# Minibinder mutations against a DDE transposase family protein from Cyanophyceae

A helical glycine, with no side chain to cover its backbone, marks one end of the binding site on this cyanobacterial DDE transposase family protein. The same helix carries several isoleucines and arginines, and a proline-containing loop follows it.

Target sequence: MSDQSAQNDIRDRGDRSVEQWFICKRDTGICEIIKADNKESIANSVETWGGFASQGEAIAKRIGLIRAGKCQPL

Starting binder sequence: ILNFLKEFLDWLENEAPGFADKAKSIKSKAKTAETSGDIDSIINDVSKLVASLKRAAARARRRGRSSSAAKLDLAIKIAKDIIDTLKDLAKRMS

Computed backbone of the complex, before any changes:
Amino acid sequence: MSDQSAQNDIRDRGDRSVEQWFICKRDTGICEIIKADNKESIANSVETWGGFASQGEAIAKRIGLIRAGKCQPL
Amino acid sequence: ILNFLKEFLDWLENEAPGFADKAKSIKSKAKTAETSGDIDSIINDVSKLVASLKRAAARARRRGRSSSAAKLDLAIKIAKDIIDTLKDLAKRMS
Repeated sequence: MSDQSAQNDIRDRGDRSVEQWFICKRDTGICEIIKADNKESIANSVETWGGFASQGEAIAKRIGLIRAGKCQPL
Repeated sequence: ILNFLKEFLDWLENEAPGFADKAKSIKSKAKTAETSGDIDSIINDVSKLVASLKRAAARARRRGRSSSAAKLDLAIKIAKDIIDTLKDLAKRMS
């Protein structure tokens, strides 16, 4: 989604318990950024990092994991 | 290919619409990248993006827009880490 109307939704984030982001490592070594409500994808991961309060924080962490050799750069 | 770069640029496009054209340009180049020379070209583009982000962050701070400046600082950090990752990739391809 490229629509910036999501700013208003972000402003109202106190209404639910979880708007968190996770990094889920697949058996290929590729790490994916997954929203917390996708419990199946999180449960199927080899290794998990998070919950991050924002997508940007998860993106930053995934790059760090790639550089640390914990995630494939692909 | 280069999914970490695409993911960052998608995020940047959504969070900072003023950078959308540059983000789209880099994503397009990343889709067709095959050689270390292609990666070097992308590194140059992301380096120019960092410079632009720094200028925007400085402007936001001068105007008292600390939330915007913090978001741009995060983008700068991510972009610098991406440059380092791309340099490692290009070295392995040469």

All structures and binding effects here were computed, not measured, and may be mistaken.

The 94-residue starting binder met the target with two helices. On helix 1, F4 lay against target I63, I66 and P73, E7 formed a salt bridge with target R62, and W11 covered target Q55, G56 and I59. On helix 4, L74 rested on target G56, I78 on target I59 and A60, and D81 and I82 on target I63, while D84 and D88 engaged target R67. Each variant was built on the best design so far and compared with it.

1. F4Y/L74R likely made the binder much looser than the starting design. Binder F4 had sat among target I63, I66 and P73, and binder L74 over target G56, but the variant could not be placed reliably. Both mutations put polar groups into close-packed positions, so either could have been responsible. The pair was dropped.

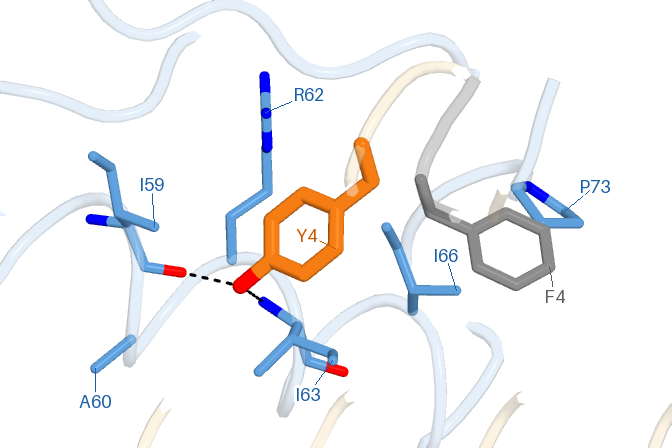
Binder F4Y with target I59, A60, R62, I63, I66 and P73, showing the old side chain in gray, the new one in orange and target residues in blue. These views use one predicted model apiece and draw its polar contacts as dashes; the discussion ignores those that don't recur across predictions.

2. The D10E variant was predicted to bind on par with the starting design. This helix 1 position made no lasting contact with the target as aspartate or glutamate, so lengthening the acid apparently brought nothing within reach. D10 stayed.

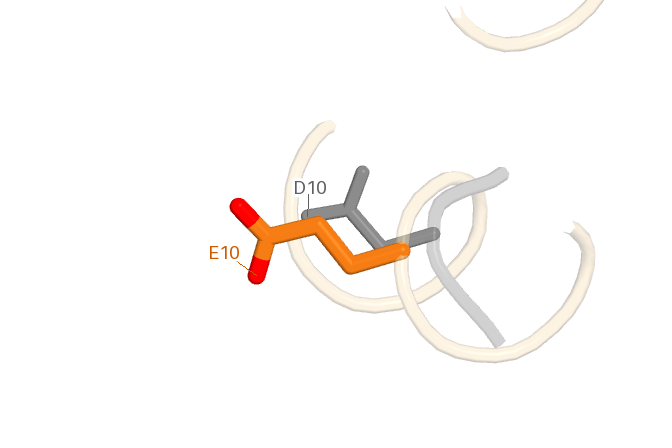
Binder D10E, with no target residue near enough to draw.

3. The binder was changed by I1S/L89I, and a large enhancement in predicted binding followed. Neither original residue had made steady contact. Afterwards S1, in the N-terminal loop, grazed target L74, and I89 on helix 4 settled against target P73, although binder E7 lost its salt bridge to target R62. Hydrophobic packing on the proline ring was a plausible source of the gain, but neither mutation was tried alone. Both were carried forward.

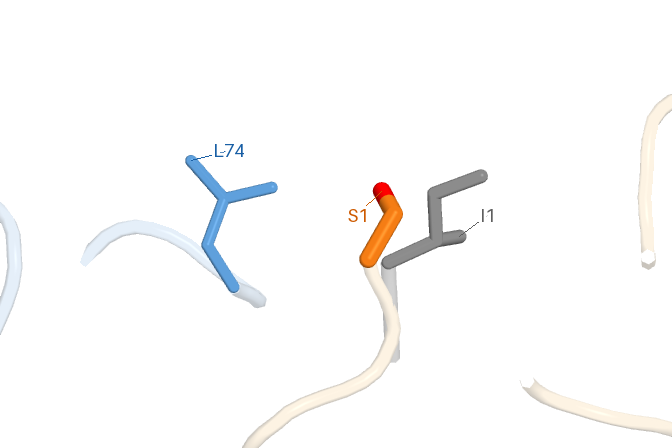
Binder I1S beside target L74.

4. With I39V, predicted affinity remained about that of the best design so far. Neither side chain at this helix 3 position held a contact with the target. The salt bridge between binder E7 and target R62 reappeared without evident benefit, and the mutation was not kept.

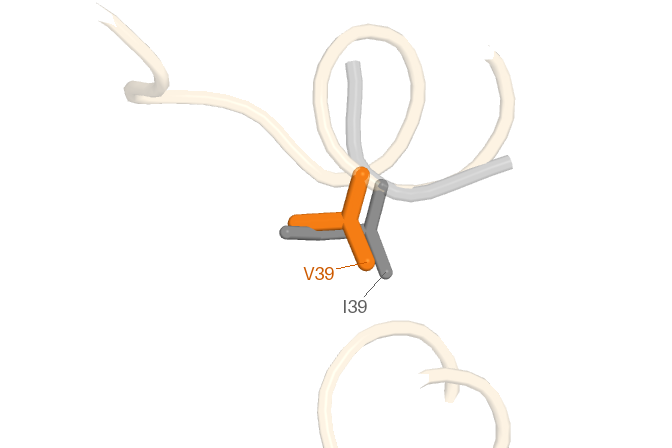
Binder I39V, with no target residue within drawing distance.

5. F4Y/I78V was expected to make a far looser binder than the best design so far. Binder F4 had contacted target I63, I66 and P73, and binder I78 target I59 and A60; the variant had no dependable bound arrangement. A buried hydroxyl, a gap left by the shorter valine, or both could have caused this. Neither was retained.

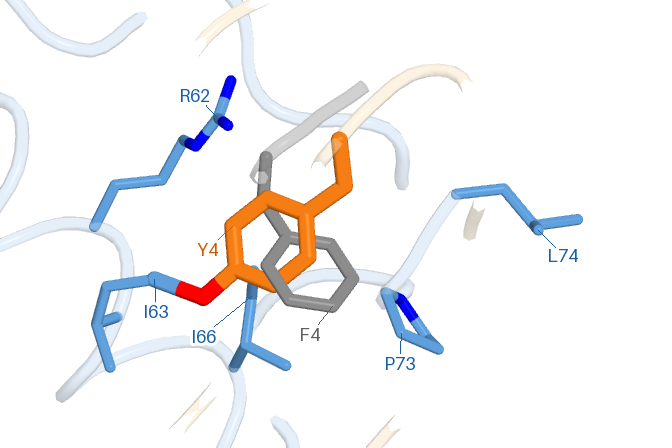
Binder F4Y among target R62, I63, I66, P73 and L74.

6. The E7R/W11T variant showed much weaker modelled binding than the best design so far. On helix 1, E7 had only brushed target I33, I59 and R62, while W11 had spread across target Q55, G56 and I59. No convincing complex emerged. Threonine probably could not replace the broad indole surface, and arginine may have been repelled by target R62. The variant was discarded.

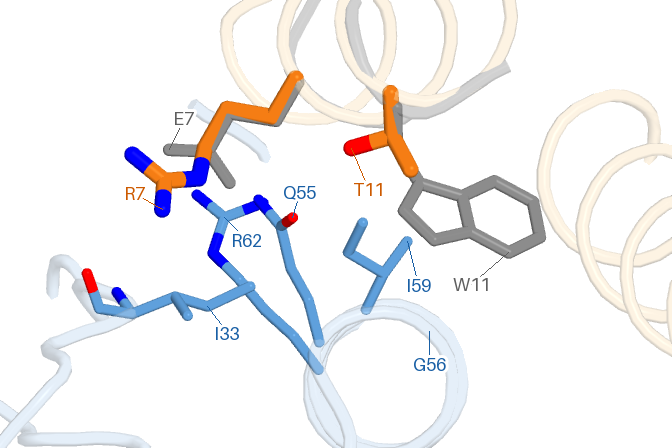
Binder E7R/W11T laid onto the earlier design's pose, with target I33, Q55, G56, I59 and R62.

7. The binder received E7L/F8H, and predicted binding was severely impaired. E7 had made only glancing contacts, whereas its helix 1 neighbour F8 had leaned on target I59. The variant's position on the target was uncertain. Histidine was presumably a poorer partner for isoleucine, and leucine removed a charge complementary to target R62, but the two effects could not be separated. Both were dropped.

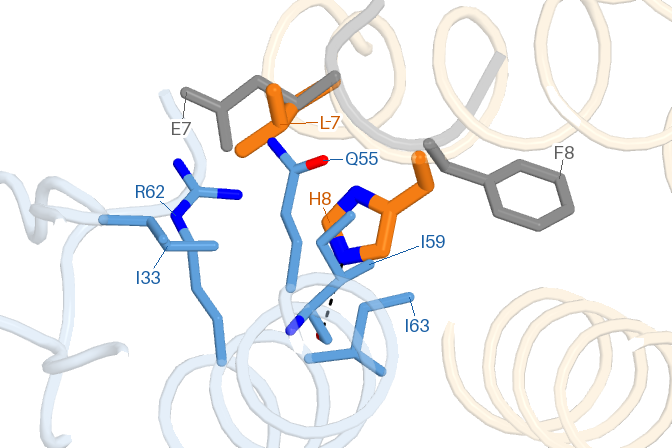
Binder E7L/F8H with target I33, Q55, I59, R62 and I63.

8. With F8Q/L74V, computed affinity fell far below that of the best design so far. Binder F8 had met target I59 and binder L74 had met target G56, and no trustworthy placement remained. A polar glutamine and a shorter valine may have weakened the hydrophobic packing of both interface helices at once. The pair was not kept.

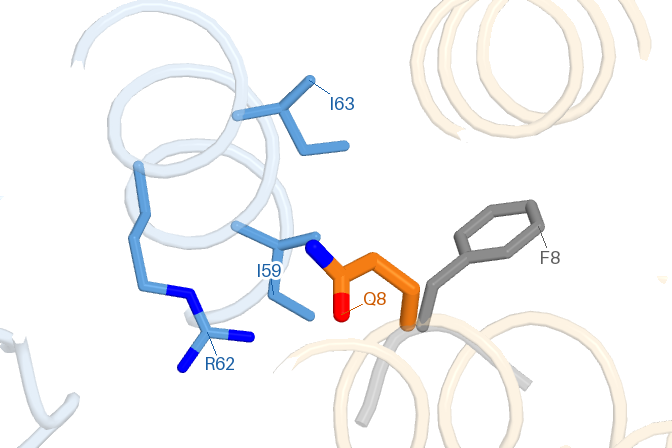
Binder F8Q near target I59, R62 and I63.

9. I78L alone made the binder much looser in the prediction. Leucine still reached target I59 and A60 from helix 4, and the salt bridge from binder E7 to target R62 returned. However, binder F4 lost contact with target I63, and binder L74 with target G56. Moving the side chain's branch point seemed enough to disturb how the surrounding residues seated, so I78 stayed.

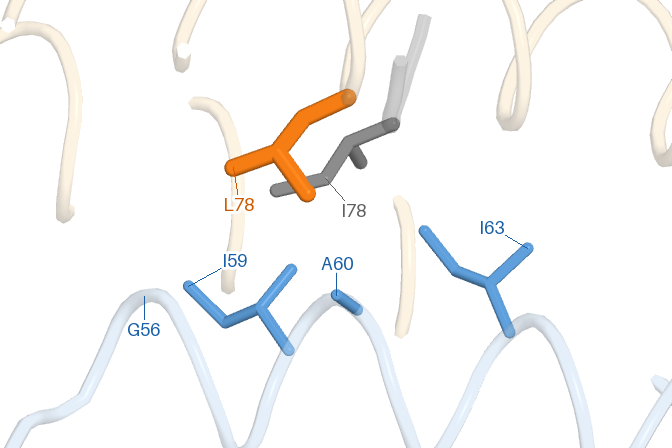
Binder I78L against target G56, I59, A60 and I63.

10. The F4W/F8D variant was predicted to bind far more weakly than the best design so far. W4 kept target I66 and P73 and hydrogen-bonded to the P73 backbone, but both it and binder I82 lost target I63. D8 lay on target I59 and paired with target R62, and further salt bridges joined binder E7 to target R62 and binder D84 to target R67. These polar gains apparently could not offset the lost packing and a carboxylate beside an isoleucine. The combination was set aside.

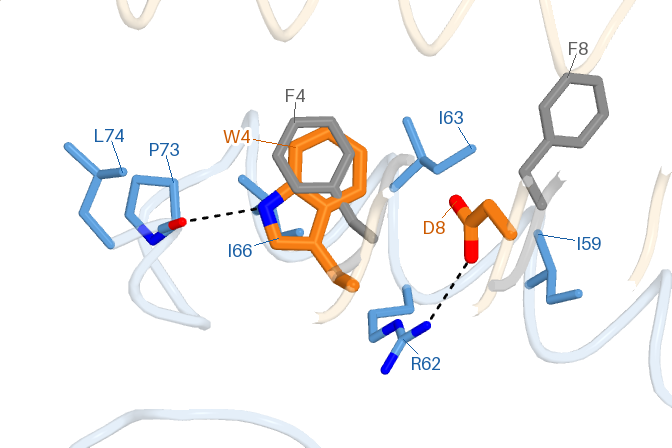
Binder F4W/F8D with target I59, R62, I63, I66, P73 and L74.

11. Helix 1 was changed by N3K/F4Y, and a large impairment of computed binding followed. N3 had skimmed target L74, and F4 had nestled against target I63, I66 and P73. The variant found no reliable position. The recurrence of F4Y cast suspicion on the tyrosine, although lysine near an arginine-bearing surface could also have contributed. Neither was adopted.

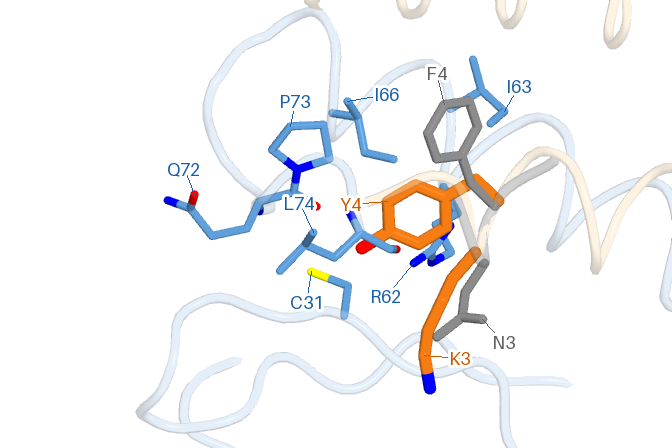
Binder N3K/F4Y laid onto the earlier design's pose, with target C31, R62, I63, I66, Q72, P73 and L74.

12. With N3Y, predicted affinity improved over the best design so far. Where asparagine had scarcely reached target L74 from helix 1, tyrosine packed against it, and binder E7 regained its salt bridge with target R62. The aromatic ring probably offered this loop leucine more nonpolar surface than the small amide had. N3Y was carried forward alongside I1S/L89I.

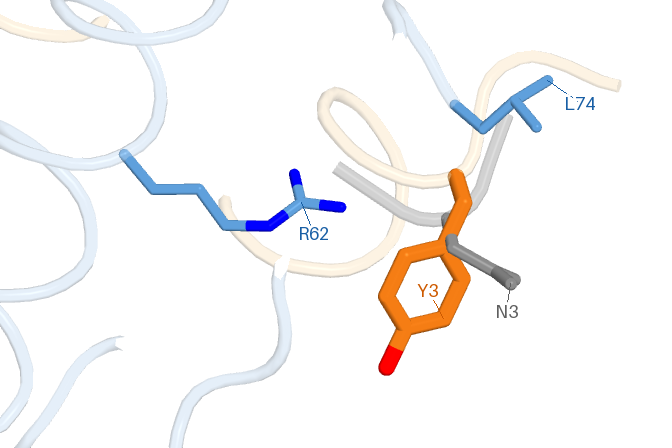
Binder N3Y beside target R62 and L74.

13. A58R/S67R likely left the binder neither tighter nor looser than the best design so far. Binder positions 58 on helix 3 and 67 on helix 4 had no persistent target contact before or after, so the added charges seemed too remote to matter. They were not kept.

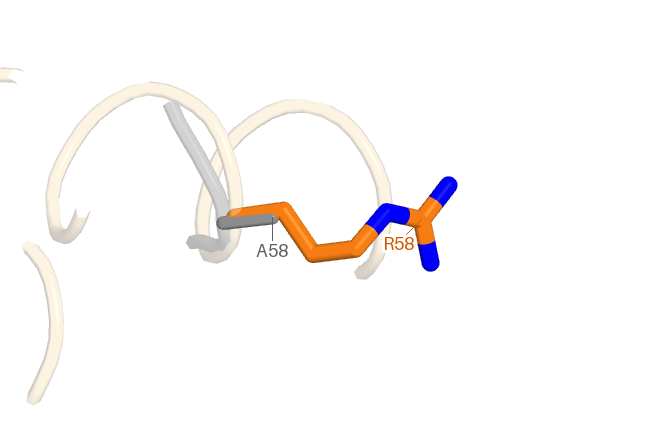
Binder A58R, with no target residue close enough to appear.

14. The F4Y/W11Y variant was expected to bind much more weakly than the best design so far. Y4 kept target I66 and P73 but exchanged target I63 for R62 and L74, hydrogen-bonding to that leucine's backbone. Y11 still covered target Q55, G56 and I59. The binder shifted, bringing its L74 onto target E57 and its I78 onto target G56. The Y4 hydroxyl may have drawn the ring toward a polar partner, though the smaller ring at position 11 could share the blame. Both were discarded.

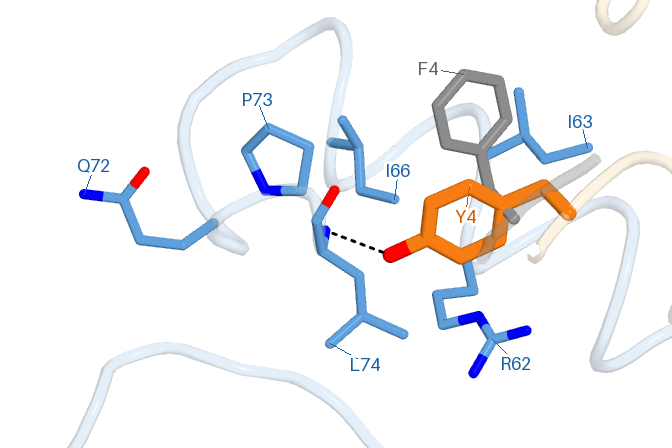
Binder F4Y with target R62, I63, I66, Q72, P73 and L74.

15. The binder was changed by W11V, which sharply impaired predicted binding. Valine still touched target Q55 and I59 but no longer reached G56. Packing gained by binder L2 on target L74 and binder I89 on target P73 did not compensate. This single mutation suggested that a broad ring was needed to lie over the glycine's exposed backbone. W11 stayed.

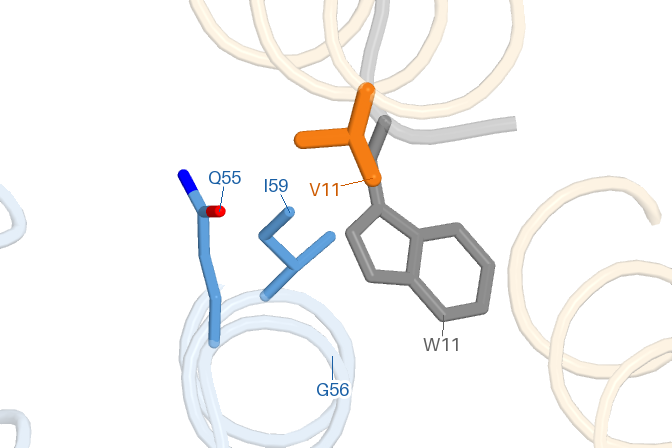
Binder W11V facing target Q55, G56 and I59.

16. With I78H, modelled affinity was greatly diminished against the best design so far. Isoleucine had fitted against target I59 and A60, and with histidine no credible complex formed. A flat, polar ring probably matched this aliphatic patch in neither shape nor chemistry, and it was dropped.

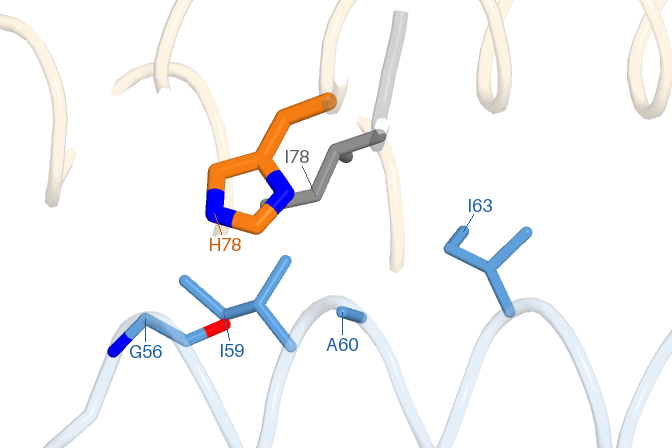
Binder I78H with target G56, I59, A60 and I63.

17. Y3E/I82G made the binder far looser than the best design so far, according to the prediction. E3 still lay against target L74, but G82 on helix 4 hardly reached target I63, which isoleucine had packed against. Binder F4 also lost target P73. Glycine may have left a cavity and made the helix less stable, while the loss of the Y3 ring could have added to the cost. Neither was retained.

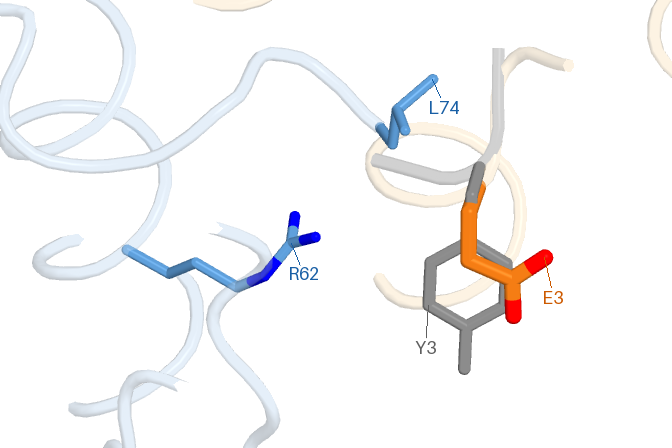
Binder Y3E near target R62 and L74.

18. The I82F variant showed much weaker computed binding than the best design so far. Phenylalanine contacted target I63 as isoleucine had, and binder T85 gained a hydrogen bond to target R67. The contacts did not explain the loss, though the larger ring may have fitted poorly. I82 stayed.

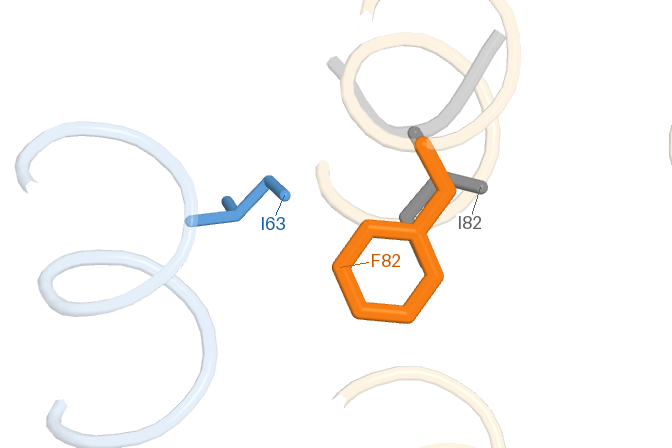
Binder I82F against target I63.

19. The binder received F4W/L74F, and predicted binding was enhanced. W4 preserved the phenylalanine's contacts with target I63, I66 and P73 and added a hydrogen bond to the P73 backbone. On helix 4, F74 covered target A60 as well as G56. Binder L2 also gained packing on target L74, binder Y3 a hydrogen bond to the target C31 backbone, and binder T85 packing on target R67. Both larger rings appeared to extend the interface, and neither could be credited alone. The result suggested that variant 10 had suffered from F8D or from that particular pairing. Both mutations were kept.

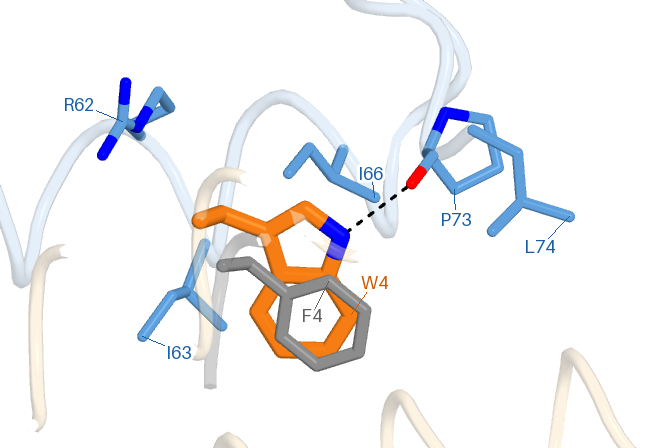
Binder F4W among target R62, I63, I66, P73 and L74.

The best design overall was variant 19, which carried I1S/N3Y/F4W/L74F/L89I and was predicted to bind far better than the starting design. In its confidently modelled interface, binder Y3 lay against target I30 and R62 and hydrogen-bonded to the backbones of target C31 and Q72.

Final binder sequence: SLYWLKEFLDWLENEAPGFADKAKSIKSKAKTAETSGDIDSIINDVSKLVASLKRAAARARRRGRSSSAAKLDFAIKIAKDIIDTLKDIAKRMS

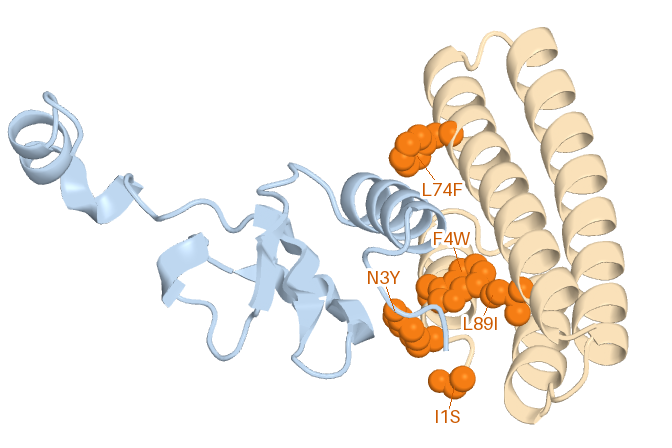
The whole final complex, with the target in pale blue, the binder in pale orange and side chains that differ from the start as orange spheres.

For this target, the predictions favored a closely fitted hydrophobic face with aromatic residues at both ends. Over target G56, they favored tryptophan at binder position 11 and, as part of a pair with W4, phenylalanine at 74. In the middle, target I59, A60 and I63 were best matched by binder F8, I78 and I82. At the loop end, the preferred binder residues were Y3 and W4, whose rings combined packing with hydrogen bonds to the target backbone, and I89, which arrived with S1 and rested on target P73. Binder E7, D84 and D88 supplied acidic partners for target R62 and R67, although added salt bridges did not rescue variants that lost packing.

The predictions argued most directly against valine at binder position 11, leucine or histidine at 78, and phenylalanine at 82. Tyrosine at 4, polar residues at 8, threonine or tyrosine at 11, arginine or valine at 74, and glycine at 82 also fared badly, but only appeared alongside other mutations. The changes away from the interface, at binder positions 10, 39, 58 and 67, left predicted binding about the same.